# Nanobody variants against the ribonuclease P protein

The target is the ribonuclease P protein component from Alphaproteobacteria.

Target sequence: MTDKPAVIRKRADFLAANRGLRVARPGFVLLAHPNQGQGQRYGITVTKKIGNAVVRNRMKRRFRELLWELLPQQGLADHDHILIGREGGIERDFGKLREELMLALRRAREGKGDPRRRRRR

Starting nanobody, numbered sequentially along the chain: EVQLVESGGGLVKPGGSLRLSCAASGFTISTAINFWFRQAPGKEREFVSAIYRSGDTAYADSVKGRFTISRDNAKNSLYLQMNSLRAEDTAVYYCVTIIYTRSDRYTYWGQGTLVTVSS

Predicted complex (target, then binder):
């Protein structure tokens, strides 16, 4: 029995999360998407535009630490949570990243994602 | 097995300083995420500060610039240096640790140490 969030592994699940709630912040974009009862899961996407492998791996490690801390109490049940790295997050103060992720998760729990181009549908 | 013992609390005047200590046993402090939380009378527990396995730190806005979290791996201890103390810092302060195994996550709390900031 684990309290630790599971890792999203399938590319299709990463793509499906783009249909969910989106909350953008200077250091990341949070996607939150229902996953049909698969428990809390997380993914991290850091593209080569962010920097070299050292920079990207550090960003992934920092995001992973925060997700492991915050998802059990702050995340959505049976949702996939993806953090997409942004340039503003490369050297962002870690306490600020933490606070921003906490608030982004709160917005996601409240159903208050960012406006989307298809919000009239 | 896992024990967290806080010390260093006490009565201090506004503007003063205190240093809290948390002696950890039963695990290696550098392999865990370590926190200070506090609970003021009649209020919910609130986050104060964290130090992560990487050495990165985080602070609540209310304590930034006044409090400093640190750890000493050789002494297996966590510290909170509190400067420029204010009446609203009055609370029981808790050392908290999250330990991860391959499959599980365990949270441990100390018993707390009282800090009173009063003229």
């Amino acid at each position: 029995m684990t309290d630790k969030p599971a890792v999203i592994r399938k590319r299709a699940d990463f793509l499906a999360a783009n249909r969910g709630l989106r909350v953008a912040r200077p250091g990341f974009v949070l996607l939150a998407h229902p996953n049909q009862g698969q428990g809390q899961r997380y993914g991290i996407t850091v593209t080569k535009k962010i920097g070299n492998a050292v920079v990207r791996n550090r960003m992934k490690r920092r995001f992973r630490e925060l997700l492991w801390e915050l998802l059990p109490q702050q995340g959505l049940a049976d949702h996939d949570h993806i953090l997409i790295g942004r340039e503003g997050g490369i050297e962002r103060d870690f306490g600020k990243l933490r606070e921003e992720l906490m608030l982004a998760l709160r917005r996601a729990r409240e159903g208050k994602g960012d406006p989307r181009r298809r919000r009239r549908r | 097995e896992v024990q967290l013992v806080e010390s260093g609390g006490g009565l201090v005047k506004p503007g003063g300083s205190l240093r809290l200590s948390c002696a950890a046993s039963g695990f290696t402090i550098s392999t865990a995420i370590n926190f200070w939380f506090r609970q003021a009378p009649g209020k919910e527990r609130e986050f104060v500060s964290a130090i992560y396995r990487s050495g990165d730190t985080a602070y609540a806005d209310s304590v930034k610039g006044r409090f400093t979290i640190s750890r000493d791996n050789a002494k297996n201890s966590l510290y909170l240096q509190m400067n420029s103390l204010r009446a609203e810092d009055t609370a029981v302060y808790y050392c908290v640790t999250i330990i991860y195994t391959r499959s599980d996550r365990y949270t441990y709390w100390g018993q707390g140490t009282l800090v009173t900031v009063s003229s």

All structures and binding outcomes here are computed predictions, not measurements.

## CDR3 and CDR1 near target Trp68 and Glu69

Problem: Would the Y100D variant, changed in CDR3, be a stronger or a weaker candidate than the starting design?

Solution: Far weaker, the prediction says. Binder Tyr100 rests against target Trp68 and hydrogen-bonds to its backbone, whereas the aspartate variant has no reliably modelled position on the target. Aspartate removes the ring and brings negative charge near target Glu69, and either could be responsible. The starting design remains the current lead.

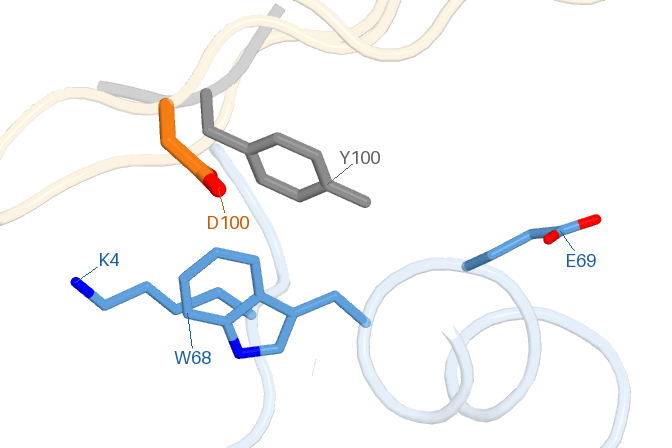
Y100D beside target Lys4, Trp68 and Glu69, with the old side chain gray, the new one orange and target residues blue. Only one of the repeated predictions is pictured each time, with dashes for its possible hydrogen bonds; the discussion ignores those that don't recur across predictions.

Problem: Relative to the current lead, would F35N in CDR1 be expected to raise or lower binding?

Solution: Neither; predicted binding stays about the same. Binder Phe35 lies against target Glu69, which the smaller asparagine only grazes. New hydrogen bonds from binder Tyr100 and Ser103 to the backbone of target Glu69 and Lys4, respectively, may compensate. The change is not kept.

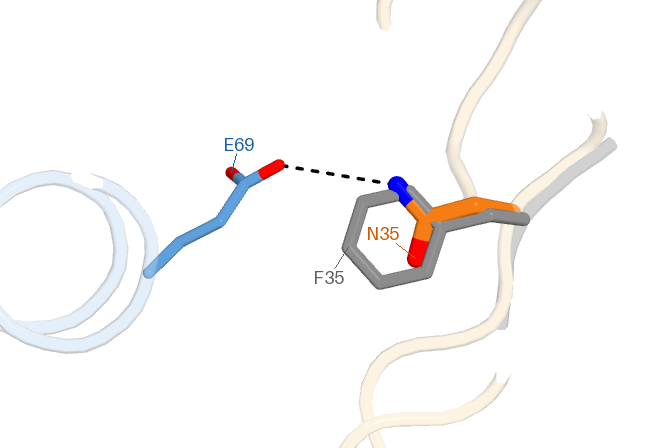
F35N beside target Glu69.

Problem: Does R105Y in CDR3 enhance predicted binding?

Solution: No, it greatly reduces predicted binding. Binder Arg105 hydrogen-bonds to the backbone of target Trp68 and Glu69 and leans on target Pro72. With tyrosine, the arrangement of the complex becomes uncertain. A rigid ring with one hydroxyl probably cannot replace arginine's flexible reach and several hydrogen-bond donors, and Arg105 stays.

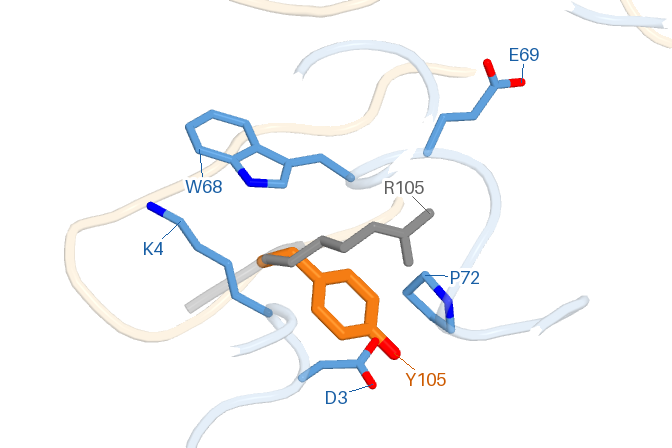
R105Y laid onto the earlier design's pose, with target Asp3, Lys4, Trp68, Glu69 and Pro72.

## CDR2 against the target helices

Problem: With Y52G in CDR2, is binding tightened or loosened?

Solution: Much loosened, going by the prediction. Binder Tyr52 nestles among target Glu65, Leu66, Glu69 and Phe94, and hydrogen-bonds to target Glu69 and Arg98. The glycine variant cannot be placed with confidence, likely because no side chain remains to bridge these two helices. It is set aside.

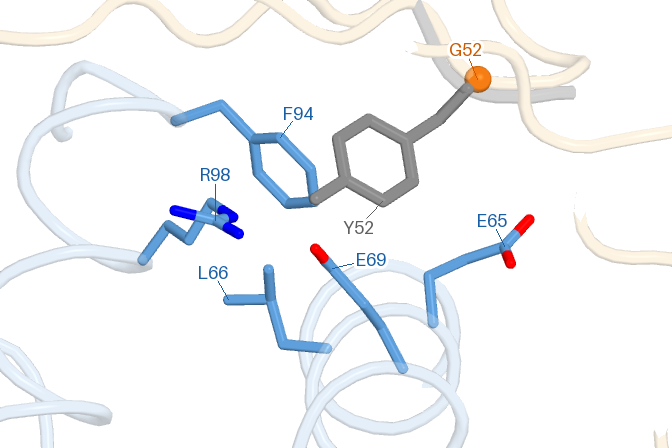
Y52G superimposed on the earlier design's pose, with target Glu65, Leu66, Glu69, Phe94 and Arg98.

Problem: Is Y52V good or bad for binding?

Solution: It is predicted to be very bad, and no dependable bound structure emerges. Valine is hydrophobic, but it is probably too short to span the surface that tyrosine covers, and its side chain cannot hydrogen-bond to target Glu69 or Arg98. The binder keeps Tyr52.

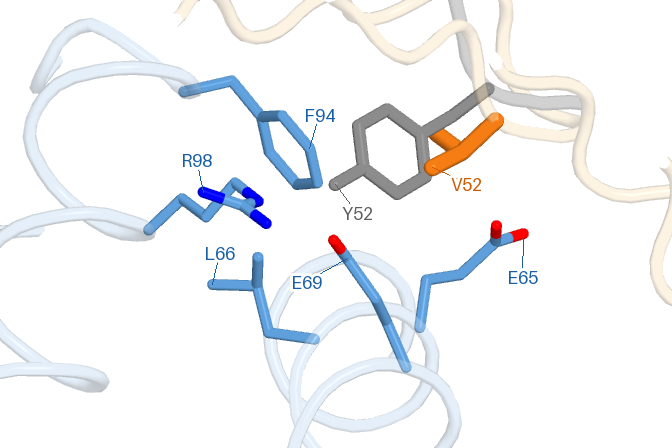
Y52V among target Glu65, Leu66, Glu69, Phe94 and Arg98.

## CDR3 and CDR2 around target Glu69

Problem: Does Y100F in CDR3 leave affinity intact?

Solution: No, predicted affinity increases greatly. Binder Phe100 gives up tyrosine's hydrogen bond to the backbone of target Trp68, but still presses against that residue and now meets target Lys4 too. In CDR2, the backbones of binder Arg53 and Ser54 gain hydrogen bonds to target Glu65, and Arg53 also settles against it.

Taken with Y100D, this suggests that the ring is the useful part, and that removing the hydroxyl lets the binder seat better. This variant becomes the current lead.

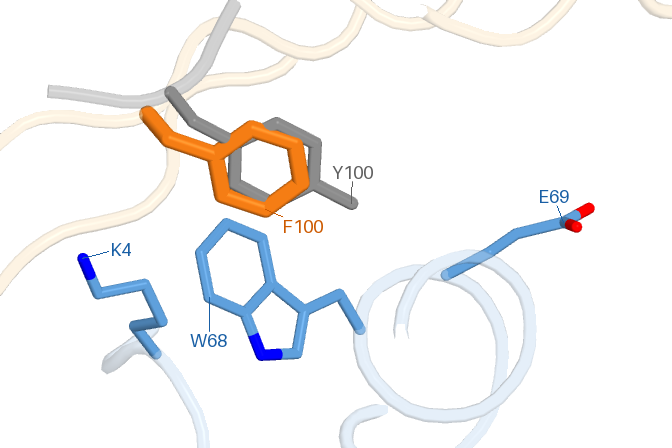
Y100F beside target Lys4, Trp68 and Glu69.

Problem: Would adding Y52K in CDR2 make a stronger or a weaker candidate?

Solution: A far weaker one, as modelled. The contacts of binder Tyr52 across two helices give way to an uncertain binding mode. Lysine could in principle pair with target Glu65 or Glu69, but a flexible, charged chain seems a poor substitute for a ring beside target Leu66 and Phe94. The current lead stands.

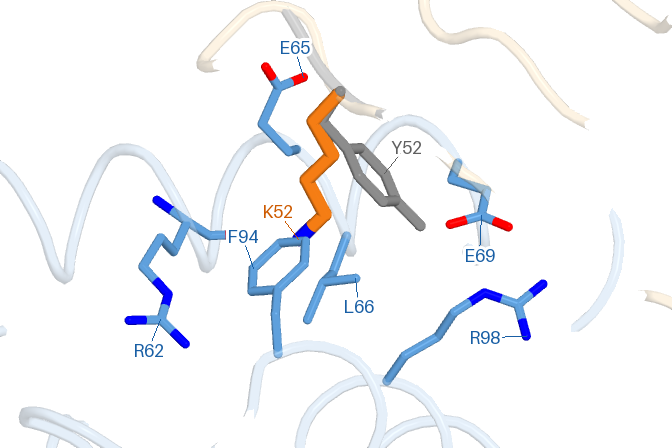
Y52K laid onto the earlier design's pose, with target Arg62, Glu65, Leu66, Glu69, Phe94 and Arg98.

Problem: Would I98E in CDR3 be expected to raise or lower binding?

Solution: It is expected to lower it sharply. Binder Ile98 only brushes target Glu69, yet the glutamate variant has no trustworthy placement. Repulsion between the two carboxylates is plausible, as is a disturbed loop shape. Ile98 is retained.

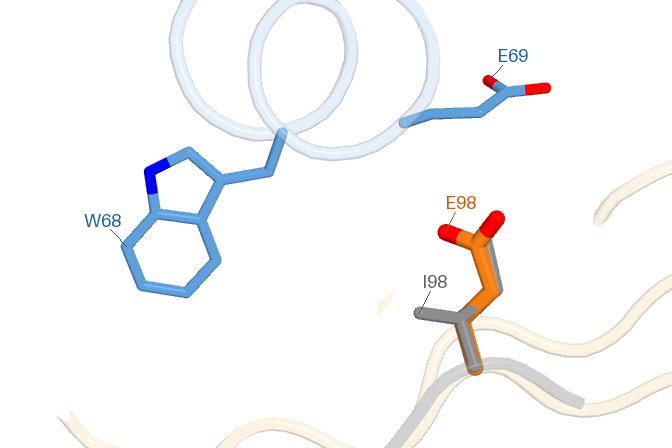
I98E overlaid on the earlier design's pose, with target Trp68 and Glu69.

## The target's N-terminus and the interface margins

Problem: Does D104N in CDR3 enhance binding?

Solution: Yes, it enhances predicted binding. Binder Asp104 touches target Met1 but sits close to the like charge of target Asp3. Asparagine, similar in size but neutral, keeps the Met1 contact and hydrogen-bonds to Asp3, apparently turning a repulsion into an attraction. The change joins Y100F in the current lead.

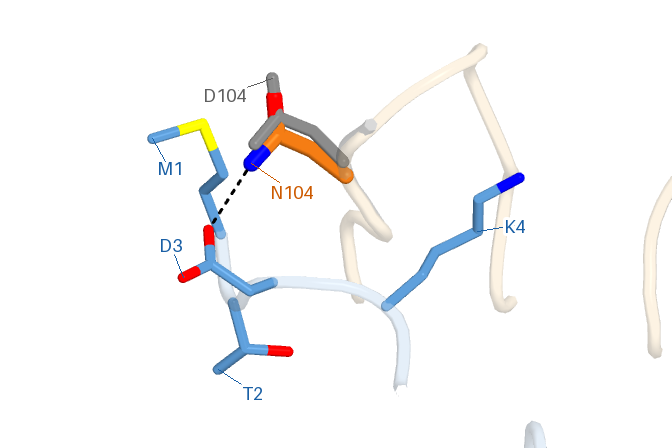
D104N beside target Met1, Thr2, Asp3 and Lys4.

Problem: With T57I in CDR2, is binding tightened or loosened?

Solution: Tightened, according to the prediction. Threonine and the more hydrophobic isoleucine both make only glancing contact with target Phe94 and Gly95, so the local contacts do not explain the gain. Elsewhere, binder Arg105 adds a hydrogen bond to target Thr2, which may reflect an indirect effect. T57I is carried forward.

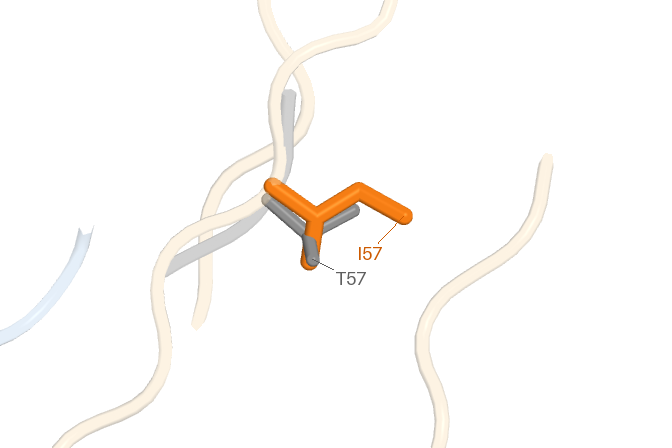
T57I, with no target residue close enough to be drawn.

Problem: Good or bad for binding: Y106M in CDR3?

Solution: Neither, as computed. Tyrosine and methionine both lie against target Met1, suggesting that either offers enough nonpolar surface. Binder Arg105 trades its side-chain hydrogen bond to target Thr2 for one made through its backbone. The current lead keeps Tyr106.

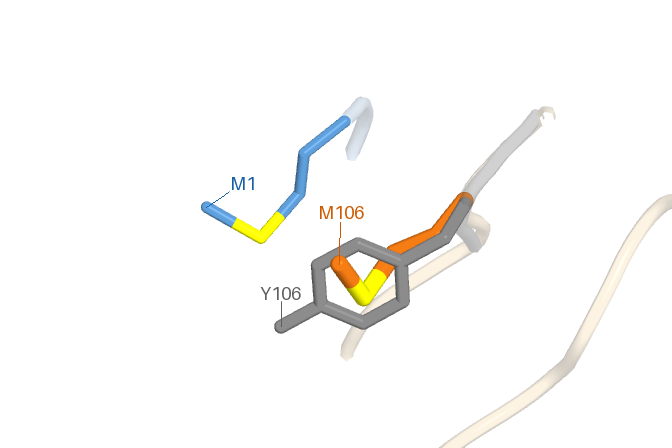
Y106M beside target Met1.

## CDR2 and CDR1 along the helix bearing target Arg62 and Glu65

Problem: Does D56A in CDR2 leave affinity intact?

Solution: No, predicted affinity drops steeply. Binder Asp56 sits against target Arg62 and Phe94 and forms a salt bridge with Arg62, while alanine retains only the Phe94 contact. Binder Arg53 also loses its packing against target Glu65, and binder Asn104 and Arg105 lose hydrogen bonds to target Asp3 and Thr2. The charge pair may help position the wider interface, and Asp56 stays.

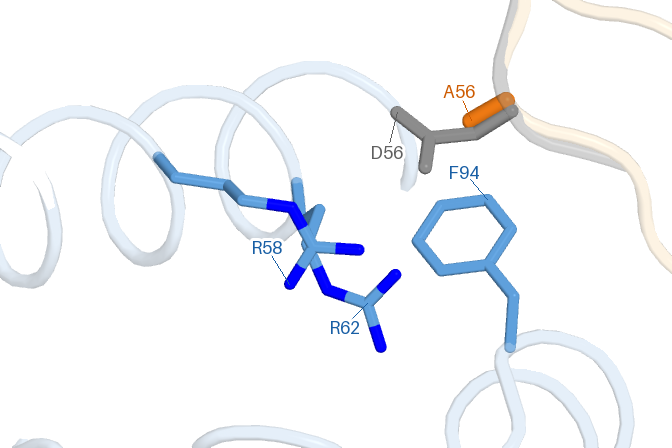
D56A beside target Arg58, Arg62 and Phe94.

Problem: With Y100F, D104N and T57I in place, would Y52V make a stronger or a weaker candidate?

Solution: Far weaker, by prediction. In this background the complex can be modelled: binder Val52 reaches target Glu65 and Phe94, but loses tyrosine's contacts with target Leu66 and Glu69, including the Glu69 hydrogen bond. Binder Arg53 and Ser54 lose their backbone hydrogen bonds to Glu65, and Ser54 no longer rests on target Arg61. Tyr52 appears to support its neighbours in the loop, and it is kept.

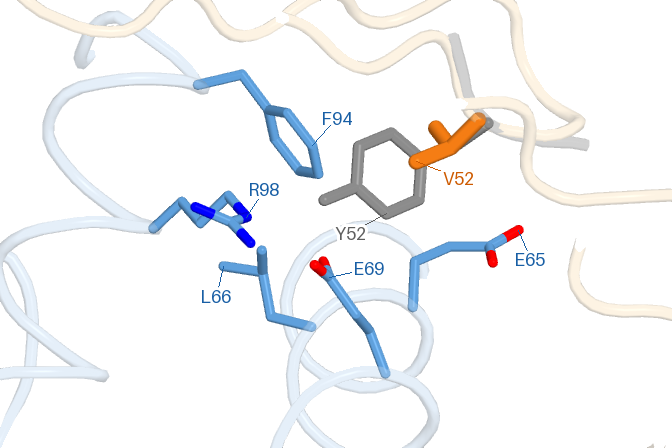
Y52V with target Glu65, Leu66, Glu69, Phe94 and Arg98.

Problem: Relative to the current lead, would Y52R raise or lower binding?

Solution: It is predicted to lower it greatly, leaving no well-defined complex. Arginine is large and can donate hydrogen bonds, so those properties alone seem insufficient. It probably cannot reproduce the fit of binder Tyr52 against target Leu66 and Phe94. The change is dropped.

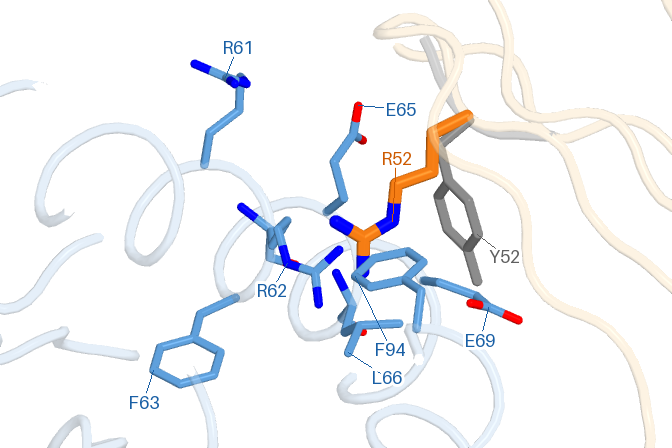
Y52R laid onto the earlier design's pose, with target Arg61, Arg62, Phe63, Glu65, Leu66, Glu69 and Phe94.

Problem: Does I33V in CDR1 enhance binding?

Solution: No, predicted binding is essentially unaltered. Binder Ile33 skims target Glu65 and Glu69, and valine, one carbon smaller, skims only Glu65. Binder Arg53 also stops packing against Glu65, apparently at little cost. The current lead retains Ile33.

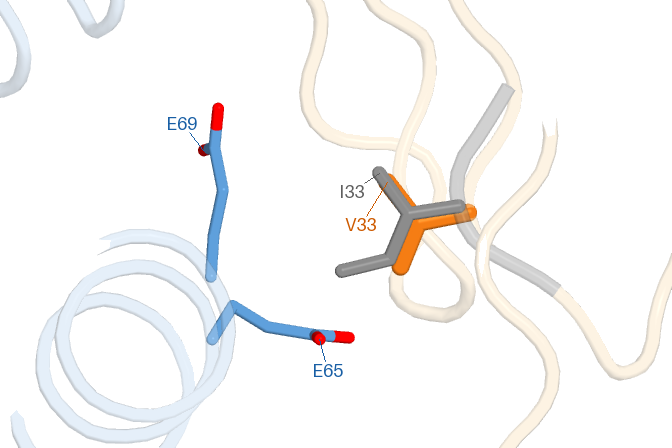
I33V near target Glu65 and Glu69.

Problem: With D56M in CDR2, is binding tightened or loosened?

Solution: Loosened, as modelled. Binder Met56 keeps contact with target Arg62 and Phe94 and adds target Glu65, but cannot form the salt bridge. Binder Arg53 loses its packing and backbone hydrogen bond with Glu65, and binder Ser54 loses its packing against target Arg61. The penalty is smaller than with alanine, perhaps because the longer side chain partly makes up for the missing charge. Asp56 is kept.

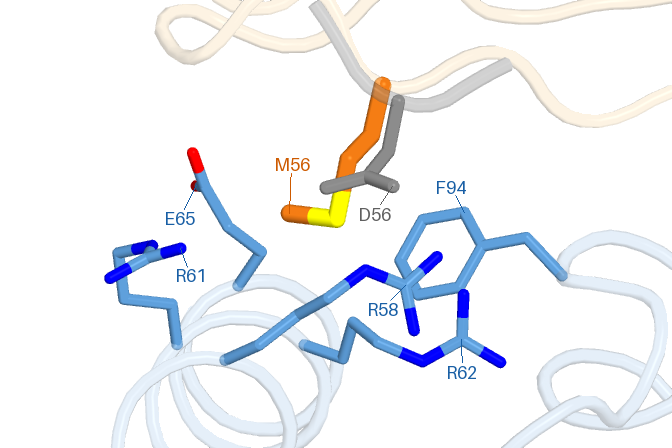
D56M among target Arg58, Arg61, Arg62, Glu65 and Phe94.

## The whole interface

The best design overall carries T57I, Y100F and D104N. It is predicted to bind far better than the starting design, and its interface is modelled with confidence.

Final sequence: EVQLVESGGGLVKPGGSLRLSCAASGFTISTAINFWFRQAPGKEREFVSAIYRSGDIAYADSVKGRFTISRDNAKNSLYLQMNSLRAEDTAVYYCVTIIFTRSNRYTYWGQGTLVTVSS

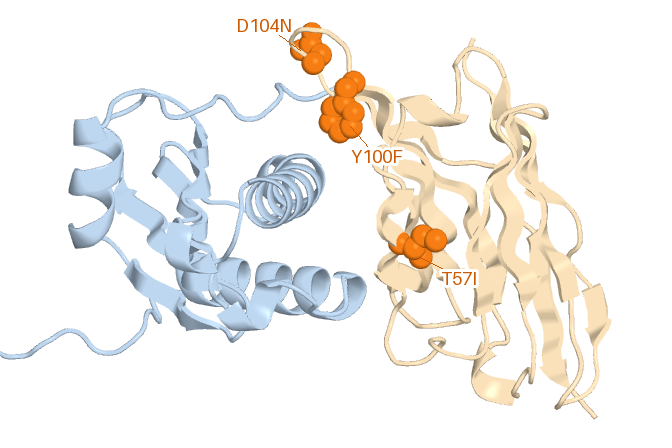
The final complex, with the target pale blue, the binder pale orange and the side chains that differ from the start as orange spheres.

In the binder's CDR2, the predictions favor tyrosine at 52, spanning target Glu65, Leu66, Glu69 and Phe94, and aspartate at 56, paired with target Arg62. Isoleucine is preferred to threonine at 57, for reasons that remain unclear.

In CDR3, they favor phenylalanine at 100 against target Lys4 and Trp68, a neutral amide at 104 beside target Asp3, and arginine at 105 to reach the backbone of target Trp68 and Glu69. Binder positions 33, 35 and 106 each tolerate the one alternative tried.

The predictions argue against small or positively charged residues at binder position 52, acidic residues at 98, 100 or 104, tyrosine at 105, and giving up the salt bridge at 56.